The target is a PepSY domain-containing protein from Chloroflexota: MSPSETASQAAQAELARRLNVSAEQIQVVSIESVEWPDASLGCPQPGQMYIQVITPGYKVTLSAAGQRYEVHTDLKGRAVMCR

The starting binder is a nanobody, numbered sequentially along its chain: EVQLVESGGGVVQPGGSLRLSCVASRITFSLGLMAWYRQTPGNQRDWLATINIFGSTKYADSVKGRFTVSRDNAKNTVYLQMNSLRPEDTALYYCRDDVYDYWGQGTLVTVSS

Predicted complex (target, then binder):
Amino acid sequence: MSPSETASQAAQAELARRLNVSAEQIQVVSIESVEWPDASLGCPQPGQMYIQVITPGYKVTLSAAGQRYEVHTDLKGRAVMCR
Amino acid sequence: EVQLVESGGGVVQPGGSLRLSCVASRITFSLGLMAWYRQTPGNQRDWLATINIFGSTKYADSVKGRFTVSRDNAKNTVYLQMNSLRPEDTALYYCRDDVYDYWGQGTLVTVSS
């Protein structure tokens, strides 16, 4: 499985959990390769410190019920959504 | 930064009805799994109802049949229709977005005899 396929599956799973829907109800709209500036994957929390290492990953745009959502990933299947 | 604002609270007699609204602003993407909670002084927030993006709902036993949650995704708004209100429903009511992990500031409902 390619890194982008791994990322899209991880992003779908994370969004499905947060929306309380099945992953099959979520469509991938786009996948963009990104080099995140640190381990926060572009979603830093106030007061949190992150290791300052360029972290390759993806910005995954998803659709469910006609609504759009964005999930950030690394190459290892870690997925986060920004607050 | 996402901001949730509840409104529609007030003073009502027992047996009355109120409709609460929760409007999201400053949202880049759509609302997700939304929930209503309430809190009385000295207690933890109690979960009341949840609604997902497809309109599927779940309710706490204490409010089933009296409260109805609904949503308007185009307006980024969630509603709580409260019927047959009782004095024990007096509380501060909050909405929450599980996708963004935000809470509103709450709207006060007082049911007085």

All the structures and binding outcomes here are computed predictions, and none has been measured.

Trial 1 makes Leu31Gln in the binder's CDR1 and Phe54Leu in its CDR2, and the predicted call is worse. One substitution adds a polar amide and the other removes an aromatic ring. Neither design settles reliably on the target, so contacts cannot tell us why. The starting nanobody remains the parent, meaning the best design so far, on which the next trial builds.

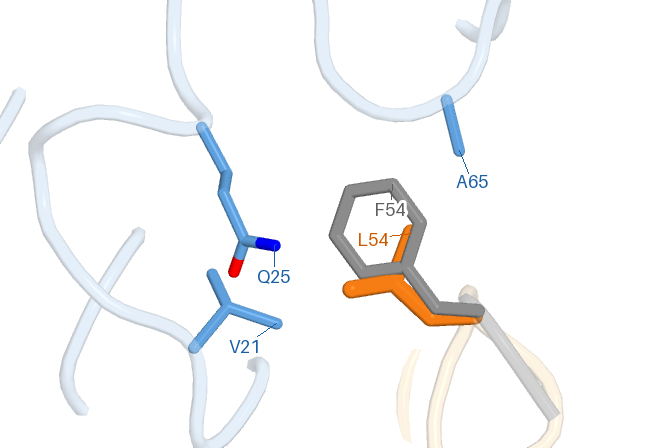
Binder Phe54Leu near target Val21, Gln25 and Ala65, with the old side chain gray, the new one orange and target residues blue. Only one of the repeated predictions is pictured each time, with dashes for its possible hydrogen bonds; the text goes by what most predictions agree on, which may be fewer bonds.

In trial 2, there is reason to expect that Ser30Arg in CDR1, with Tyr100Pro and Tyr102Lys in CDR3, makes binding weaker. Together they add positive charge, remove two aromatic rings and constrain the CDR3 backbone. With no dependable placement before or after, we cannot assign the loss to any one of these.

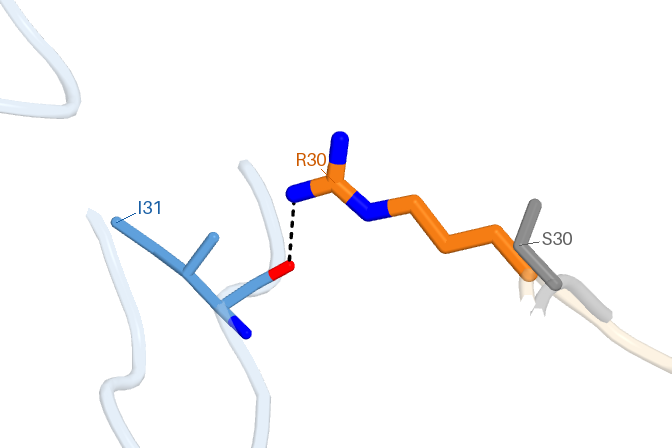
Binder Ser30Arg near target Ile31, with the parent laid onto the variant's pose.

Trial 3 combines Leu33Ile, Phe54Asp and Asp101Leu, and in terms of predicted binding it is a step backward. CDR1 gains a differently branched side chain, while CDR2 gains a negative charge and CDR3 loses one. The binding geometry is still too uncertain to suggest a cause.

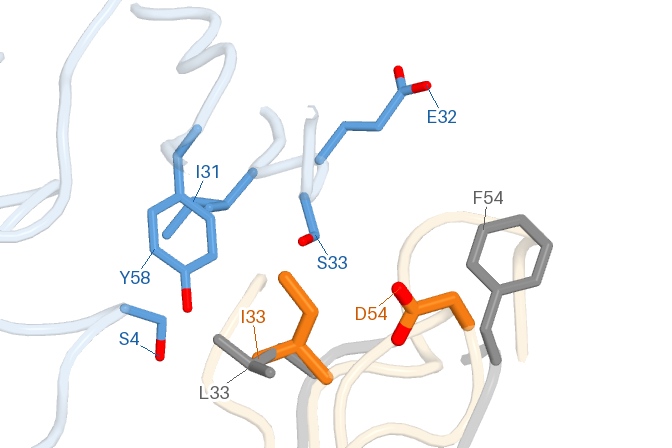
Binder Leu33Ile and Phe54Asp near target Ser4, Ile31, Glu32, Ser33 and Tyr58, with the parent laid onto the variant's pose.

When trial 4 introduces Lys58Leu in CDR2 with Asp98Ser and Val99Tyr in CDR3, modelled binding declines. Two charges disappear and a small hydrophobic side chain becomes a large aromatic one. Again there are no trustworthy contacts to compare, and we keep the parent.

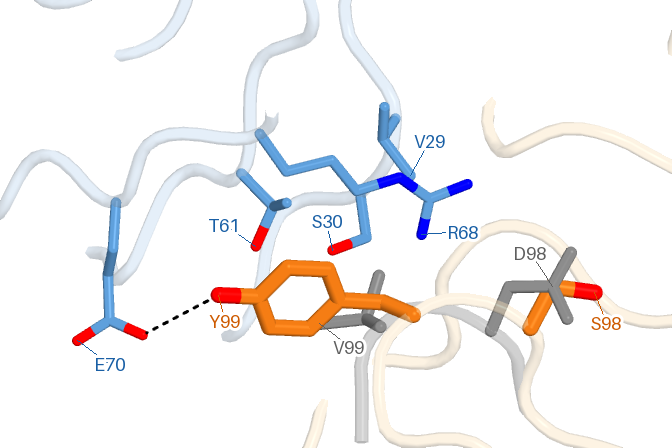
Binder Val99Tyr and Asp98Ser near target Val29, Ser30, Thr61, Arg68 and Glu70, with the parent laid onto the variant's pose.

Relative to the parent, trial 5's Ser30Gly, Gly32Thr and Tyr100Asp weaken the predicted association. A flexible glycine effectively moves along CDR1, and an acid replaces a ring in CDR3. The nanobody still finds no convincing site, which leaves the reason open.

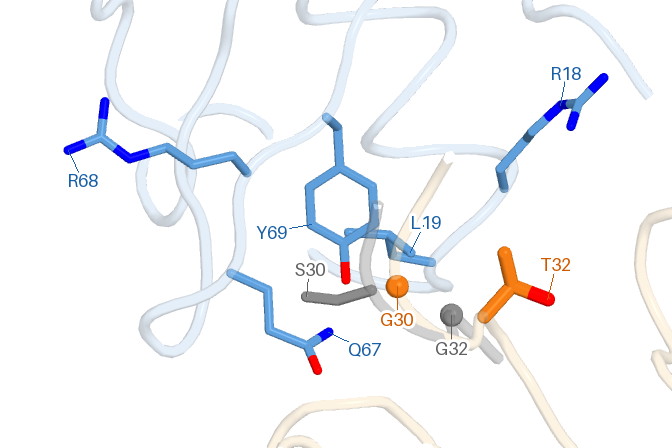
Binder Ser30Gly and Gly32Thr beside target Arg18, Leu19, Gln67, Arg68 and Tyr69.

With Asn52Tyr and Tyr102Glu, in trial 6, interaction with the target is expected to be disfavoured. CDR2 exchanges a small amide for a bulky ring, and CDR3 exchanges a ring for a negative charge. The uncertain structures offer no explanation.

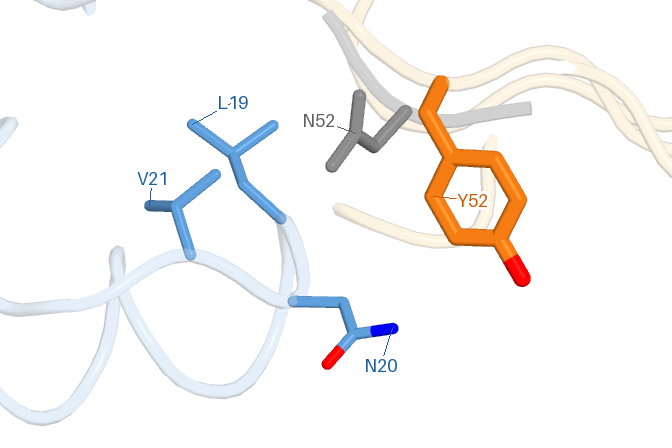
Binder Asn52Tyr beside target Leu19, Asn20 and Val21.

Trial 7 makes Ser30Gln in CDR1 and Asp98Asn in CDR3, and the predicted call is better. We now have a placement reliable enough to read. Binder Gln30 only grazes target Gln67, while binder Asn98 forms a hydrogen bond to the backbone of target Arg18. An amide can donate a hydrogen bond to a backbone carbonyl, which a charged aspartate side chain cannot do. That may be the advantage, although the two substitutions arrive together and neither can claim the credit. Both go into the new parent.

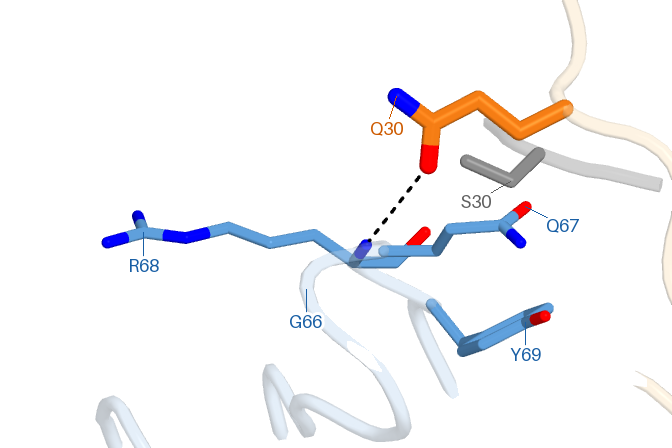
Binder Ser30Gln beside target Gly66, Gln67, Arg68 and Tyr69.

In trial 8, there is reason to expect that Leu33Ile makes binding much weaker. In the parent, this CDR1 leucine rests against target Arg18, Leu19 and Asn20, and with isoleucine the placement becomes unreliable. The two side chains have the same atoms, but isoleucine branches right next to the backbone. We might infer that this stretch of the target leaves little room for bulk so close to the binder's main chain.

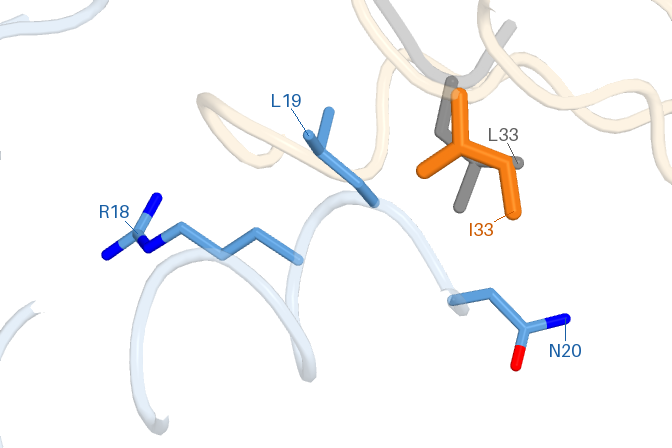
Binder Leu33Ile beside target Arg18, Leu19 and Asn20.

Trial 9 is Leu31Asp, and in terms of computed binding it is a step backward. Binder Leu31 has no consistent contact with the target, so there is no obvious lost interaction to blame, yet the variant no longer docks convincingly. Perhaps a negative charge, which is costly to strip of water, suits this part of CDR1 poorly.

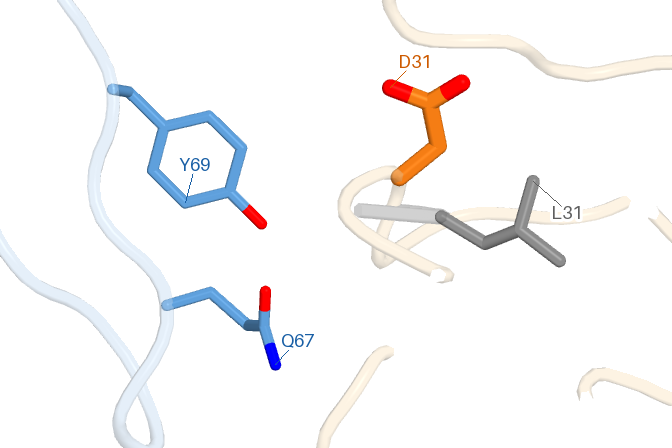
Binder Leu31Asp near target Gln67 and Tyr69.

When trial 10 introduces Tyr100Phe into the parent, predicted binding declines. This CDR3 tyrosine lies against target Met81, and its backbone hydrogen-bonds to target Arg83. Phenylalanine could in principle do both, but the variant has no well-defined position. The missing hydroxyl seems to matter, though these contacts do not show how.

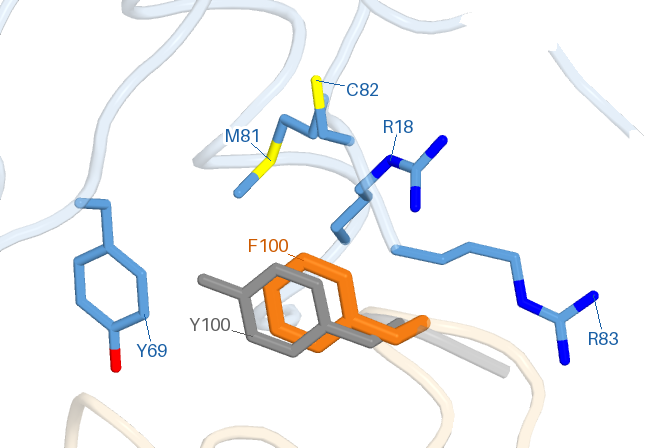
Binder Tyr100Phe among target Arg18, Tyr69, Met81, Cys82 and Arg83.

Relative to the parent, Asp101Trp in trial 11 weakens the modelled association. Binder Asp101 makes only glancing contact with target Arg83, and with tryptophan the arrangement becomes uncertain. Opposite charges attract without close packing, so a small acid may suit this arginine-bearing surface better than a large neutral ring.

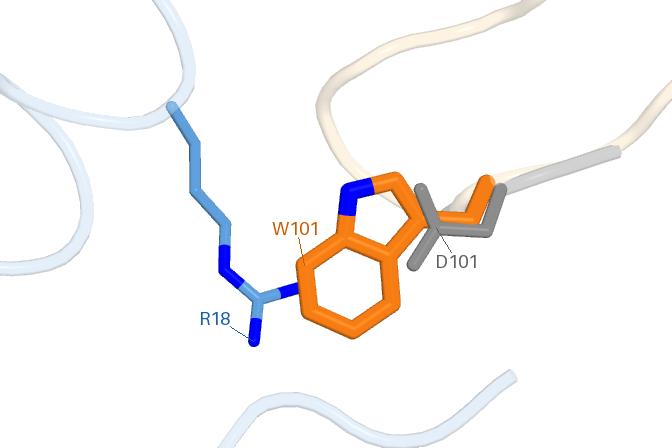
Binder Asp101Trp near target Arg18.

With Gly32Arg and Leu33Pro, in trial 12, the interaction is predicted to be strongly disfavoured. In the parent, Gly32 brushes target Leu19 and Tyr69, and binder Leu33 sits against target residues 18 to 20. The variant cannot be placed with confidence. A long arginine could crowd the interface, or proline could bend CDR1 out of shape, and this trial cannot separate the two.

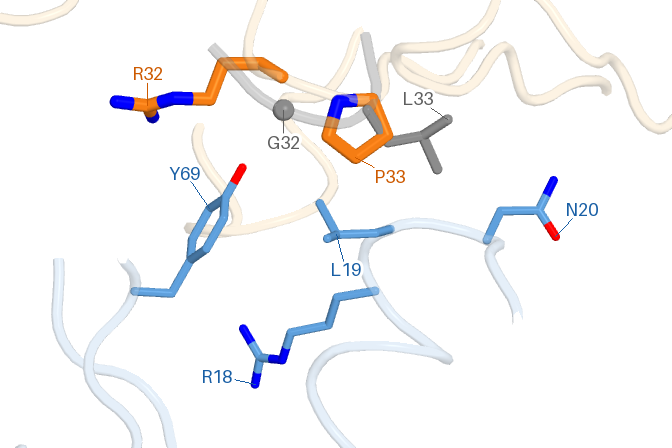
Binder Leu33Pro and Gly32Arg beside target Arg18, Leu19, Asn20 and Tyr69.

Trial 13 makes Tyr100Val, and the computed call is worse. The parent's contacts with target Met81 and Arg83 give way to an unresolved interface. Valine lacks both the reach of the ring and the hydroxyl. Since phenylalanine also falls short, the position appears to prefer the whole tyrosine to a merely hydrophobic side chain.

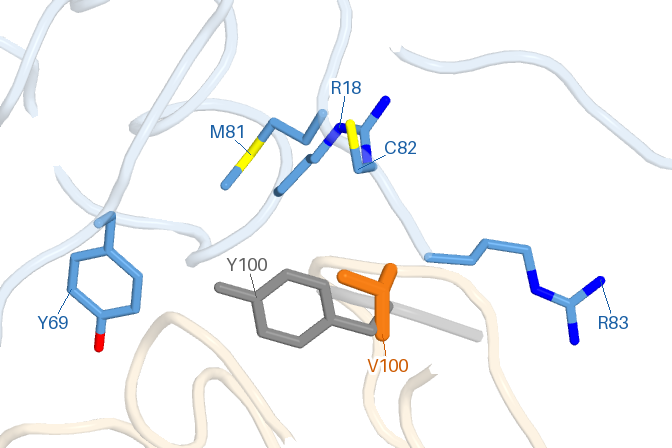
Binder Tyr100Val among target Arg18, Tyr69, Met81, Cys82 and Arg83.

In trial 14, there is reason to expect that Leu33Ile with Ile53Leu makes binding much weaker. The parent's Ile53, in CDR2, nestles against target Leu19, Ala64 and Ala65, sharing the first of these with binder Leu33. The variant has no dependable placement. Leu33Ile causes a large predicted loss on its own, so we learn little here about leucine at position 53.

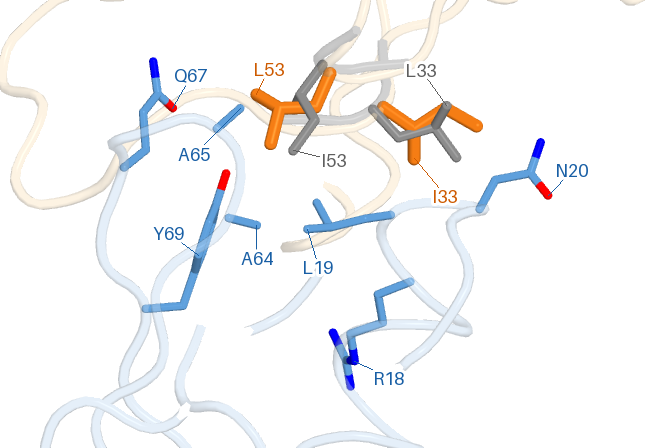
Binder Ile53Leu and Leu33Ile among target Arg18, Leu19, Asn20, Ala64, Ala65, Gln67 and Tyr69.

Trial 15 is Gln30Pro, and in terms of predicted binding it falls behind the parent. Binder Gln30 hardly meets target Gln67, which seems too little contact to explain why the whole placement becomes doubtful. Proline restricts the backbone and removes its amide hydrogen, so an altered CDR1 shape is a plausible cause.

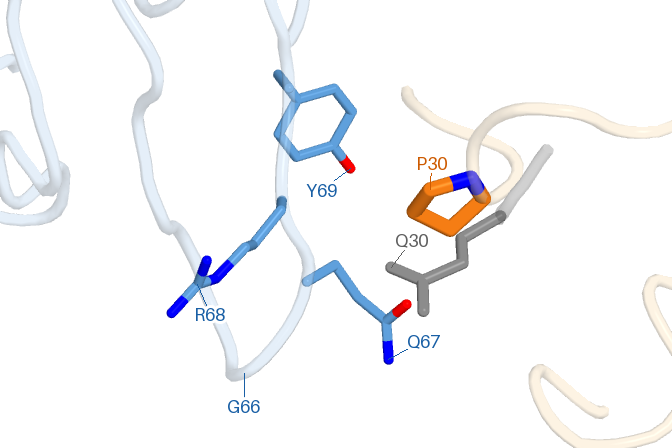
Binder Gln30Pro beside target Gly66, Gln67, Arg68 and Tyr69.

When trial 16 introduces Leu33Ser, modelled binding improves greatly. Where leucine presses against target Arg18, Leu19 and Asn20, serine keeps the packing with Leu19 and makes a hydrogen bond to Asn20. A small hydroxyl-bearing side chain may fit more comfortably here while giving the target's amide a polar partner. That reading also agrees with the poor showing of isoleucine. Ser33 joins Gln30 and Asn98 in the new parent.

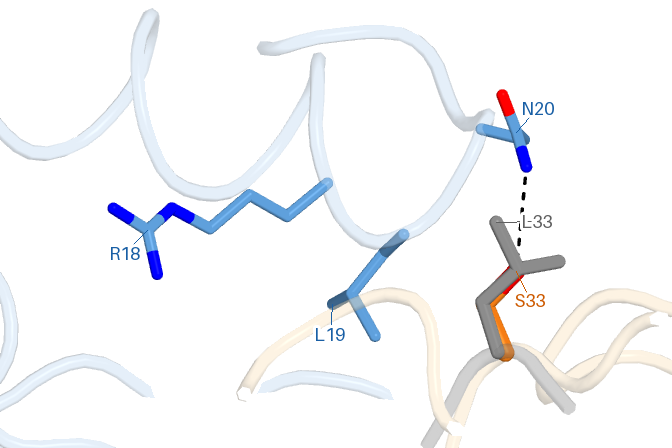
Binder Leu33Ser beside target Arg18, Leu19 and Asn20.

Relative to that parent, trial 17's Leu31Gln, Gly32Leu and Ile53Leu greatly strengthen the predicted association. Binder Leu31 only skims target Gln67, whereas glutamine packs against target Gln67 and Tyr69 and hydrogen-bonds to the backbone of target Arg68. Its own backbone also bonds to that tyrosine. Binder position 32 gives up its faint touch on target Tyr69, with the new leucine finding no regular partner, and binder position 53 stays against target Ala65.

The changes reach other parts of the binder too. Its Thr50 now meets target Asn20, and its Asp101 gains a salt bridge with target Arg18 and a backbone hydrogen bond to target Arg83, while its Val99 stops packing against target Arg18. Glutamine's length and neutral polar tip offer an attractive explanation, but no variant isolates it, and Leu31Gln is also part of the predicted loss in trial 1, in a different background. All three substitutions are carried forward together.

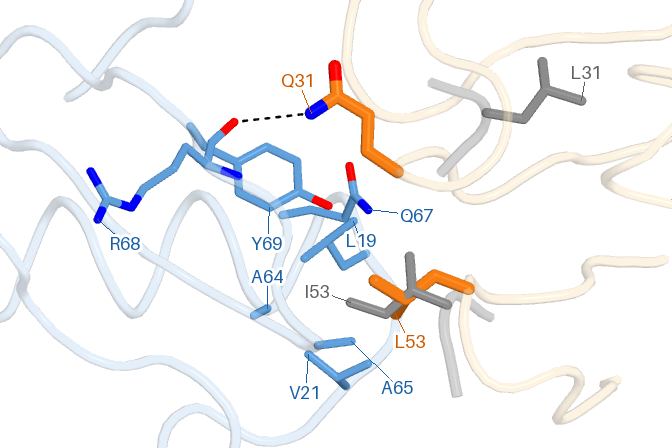
Binder Ile53Leu and Leu31Gln among target Leu19, Val21, Ala64, Ala65, Gln67, Arg68 and Tyr69.

With Gln30Tyr, Asn52Val and Val99Phe, in trial 18, the interaction is expected to be strongly disfavoured. Binder Gln30 has only slight contact with target Gln67, but the other two positions are closely engaged. Binder Asn52 hydrogen-bonds to the backbone of target Asn20 and lies against that residue and target Val21. Binder Val99 fits against target Tyr69 and Met81, and its backbone bonds to target Arg18. Valine at 52 cannot make a side-chain hydrogen bond, and phenylalanine at 99 may be too large. Either could explain why the variant loses its clear placement, and the tyrosine may contribute as well. We keep the parent.

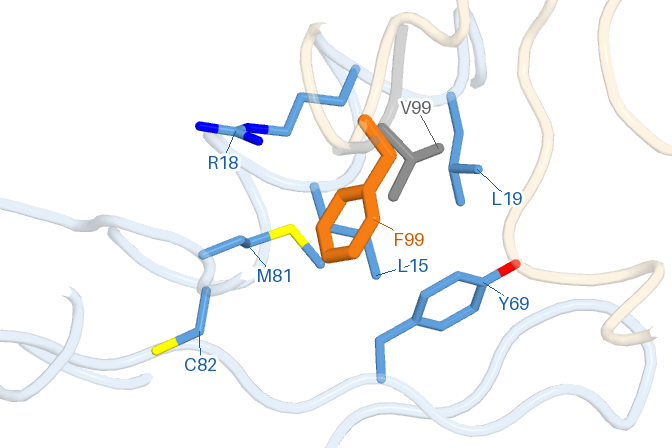
Binder Val99Phe among target Leu15, Arg18, Leu19, Tyr69, Met81 and Cys82, with the variant laid onto the parent's pose.

Trial 19 makes Thr50Phe in CDR2, and the predicted call is essentially no difference. Threonine and phenylalanine both rest on target Asn20. There seems to be room for the ring, but it finds no additional partner, and the parent keeps its threonine.

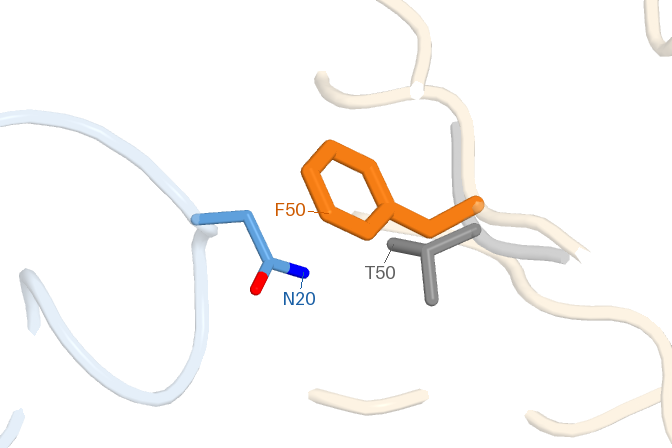
Binder Thr50Phe beside target Asn20.

The best design overall is therefore the one from trial 17, which is predicted to bind far better than the starting nanobody, through a confidently modelled interface. It carries Ser30Gln, Leu31Gln, Gly32Leu, Leu33Ser, Ile53Leu and Asp98Asn.

Here is its sequence: EVQLVESGGGVVQPGGSLRLSCVASRITFQQLSMAWYRQTPGNQRDWLATINLFGSTKYADSVKGRFTVSRDNAKNTVYLQMNSLRPEDTALYYCRDNVYDYWGQGTLVTVSS

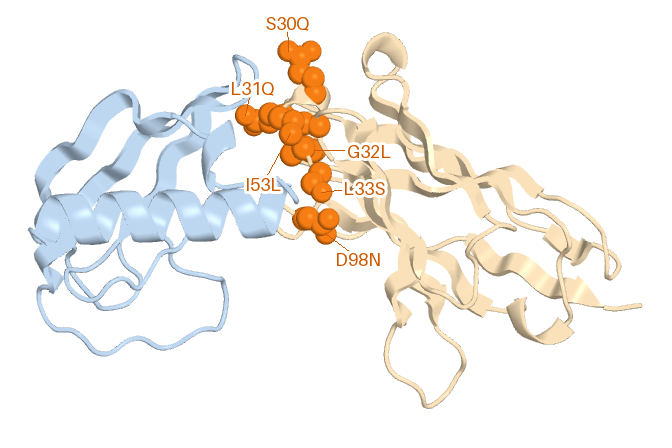
The whole final complex, with the target pale blue, the binder pale orange and the side chains that differ from the start as orange spheres.

So what does this target want from a binder? In CDR1, the predictions favour a small serine at 33 against target Leu19, the one gain traced to a single substitution. Its hydrogen bond to target Asn20 does not appear in the final interface, so size may matter more than that bond. They also favour glutamine at 31, in company with leucines at 32 and 53, where it can pack and hydrogen-bond along the target strand from Gln67 to Tyr69.

In CDR2, the favoured design meets target Asn20 with hydrogen bonds from binder Asn52 and Lys58, while position 50 accepts either threonine or phenylalanine. The binder's hydrophobic Leu53 and Phe54 cover target Ala65, with the ring also reaching target Val21.

In CDR3, the predictions favour a compact Val99 against target Tyr69 and Met81, a full tyrosine at 100 against target Met81 and Arg83, and an acid at 101 to pair with target Arg18. Binder Tyr102 leans on target Arg83, and the loop's backbone hydrogen-bonds to both arginines.

The substitutions to avoid, each predicted to weaken binding on its own, are proline at binder position 30, aspartate at 31, phenylalanine or valine at 100, tryptophan at 101 and, above all, isoleucine at 33. Replacing binder Asn52 or Phe54, or enlarging Val99, also looks unpromising, although that evidence comes only from combined substitutions.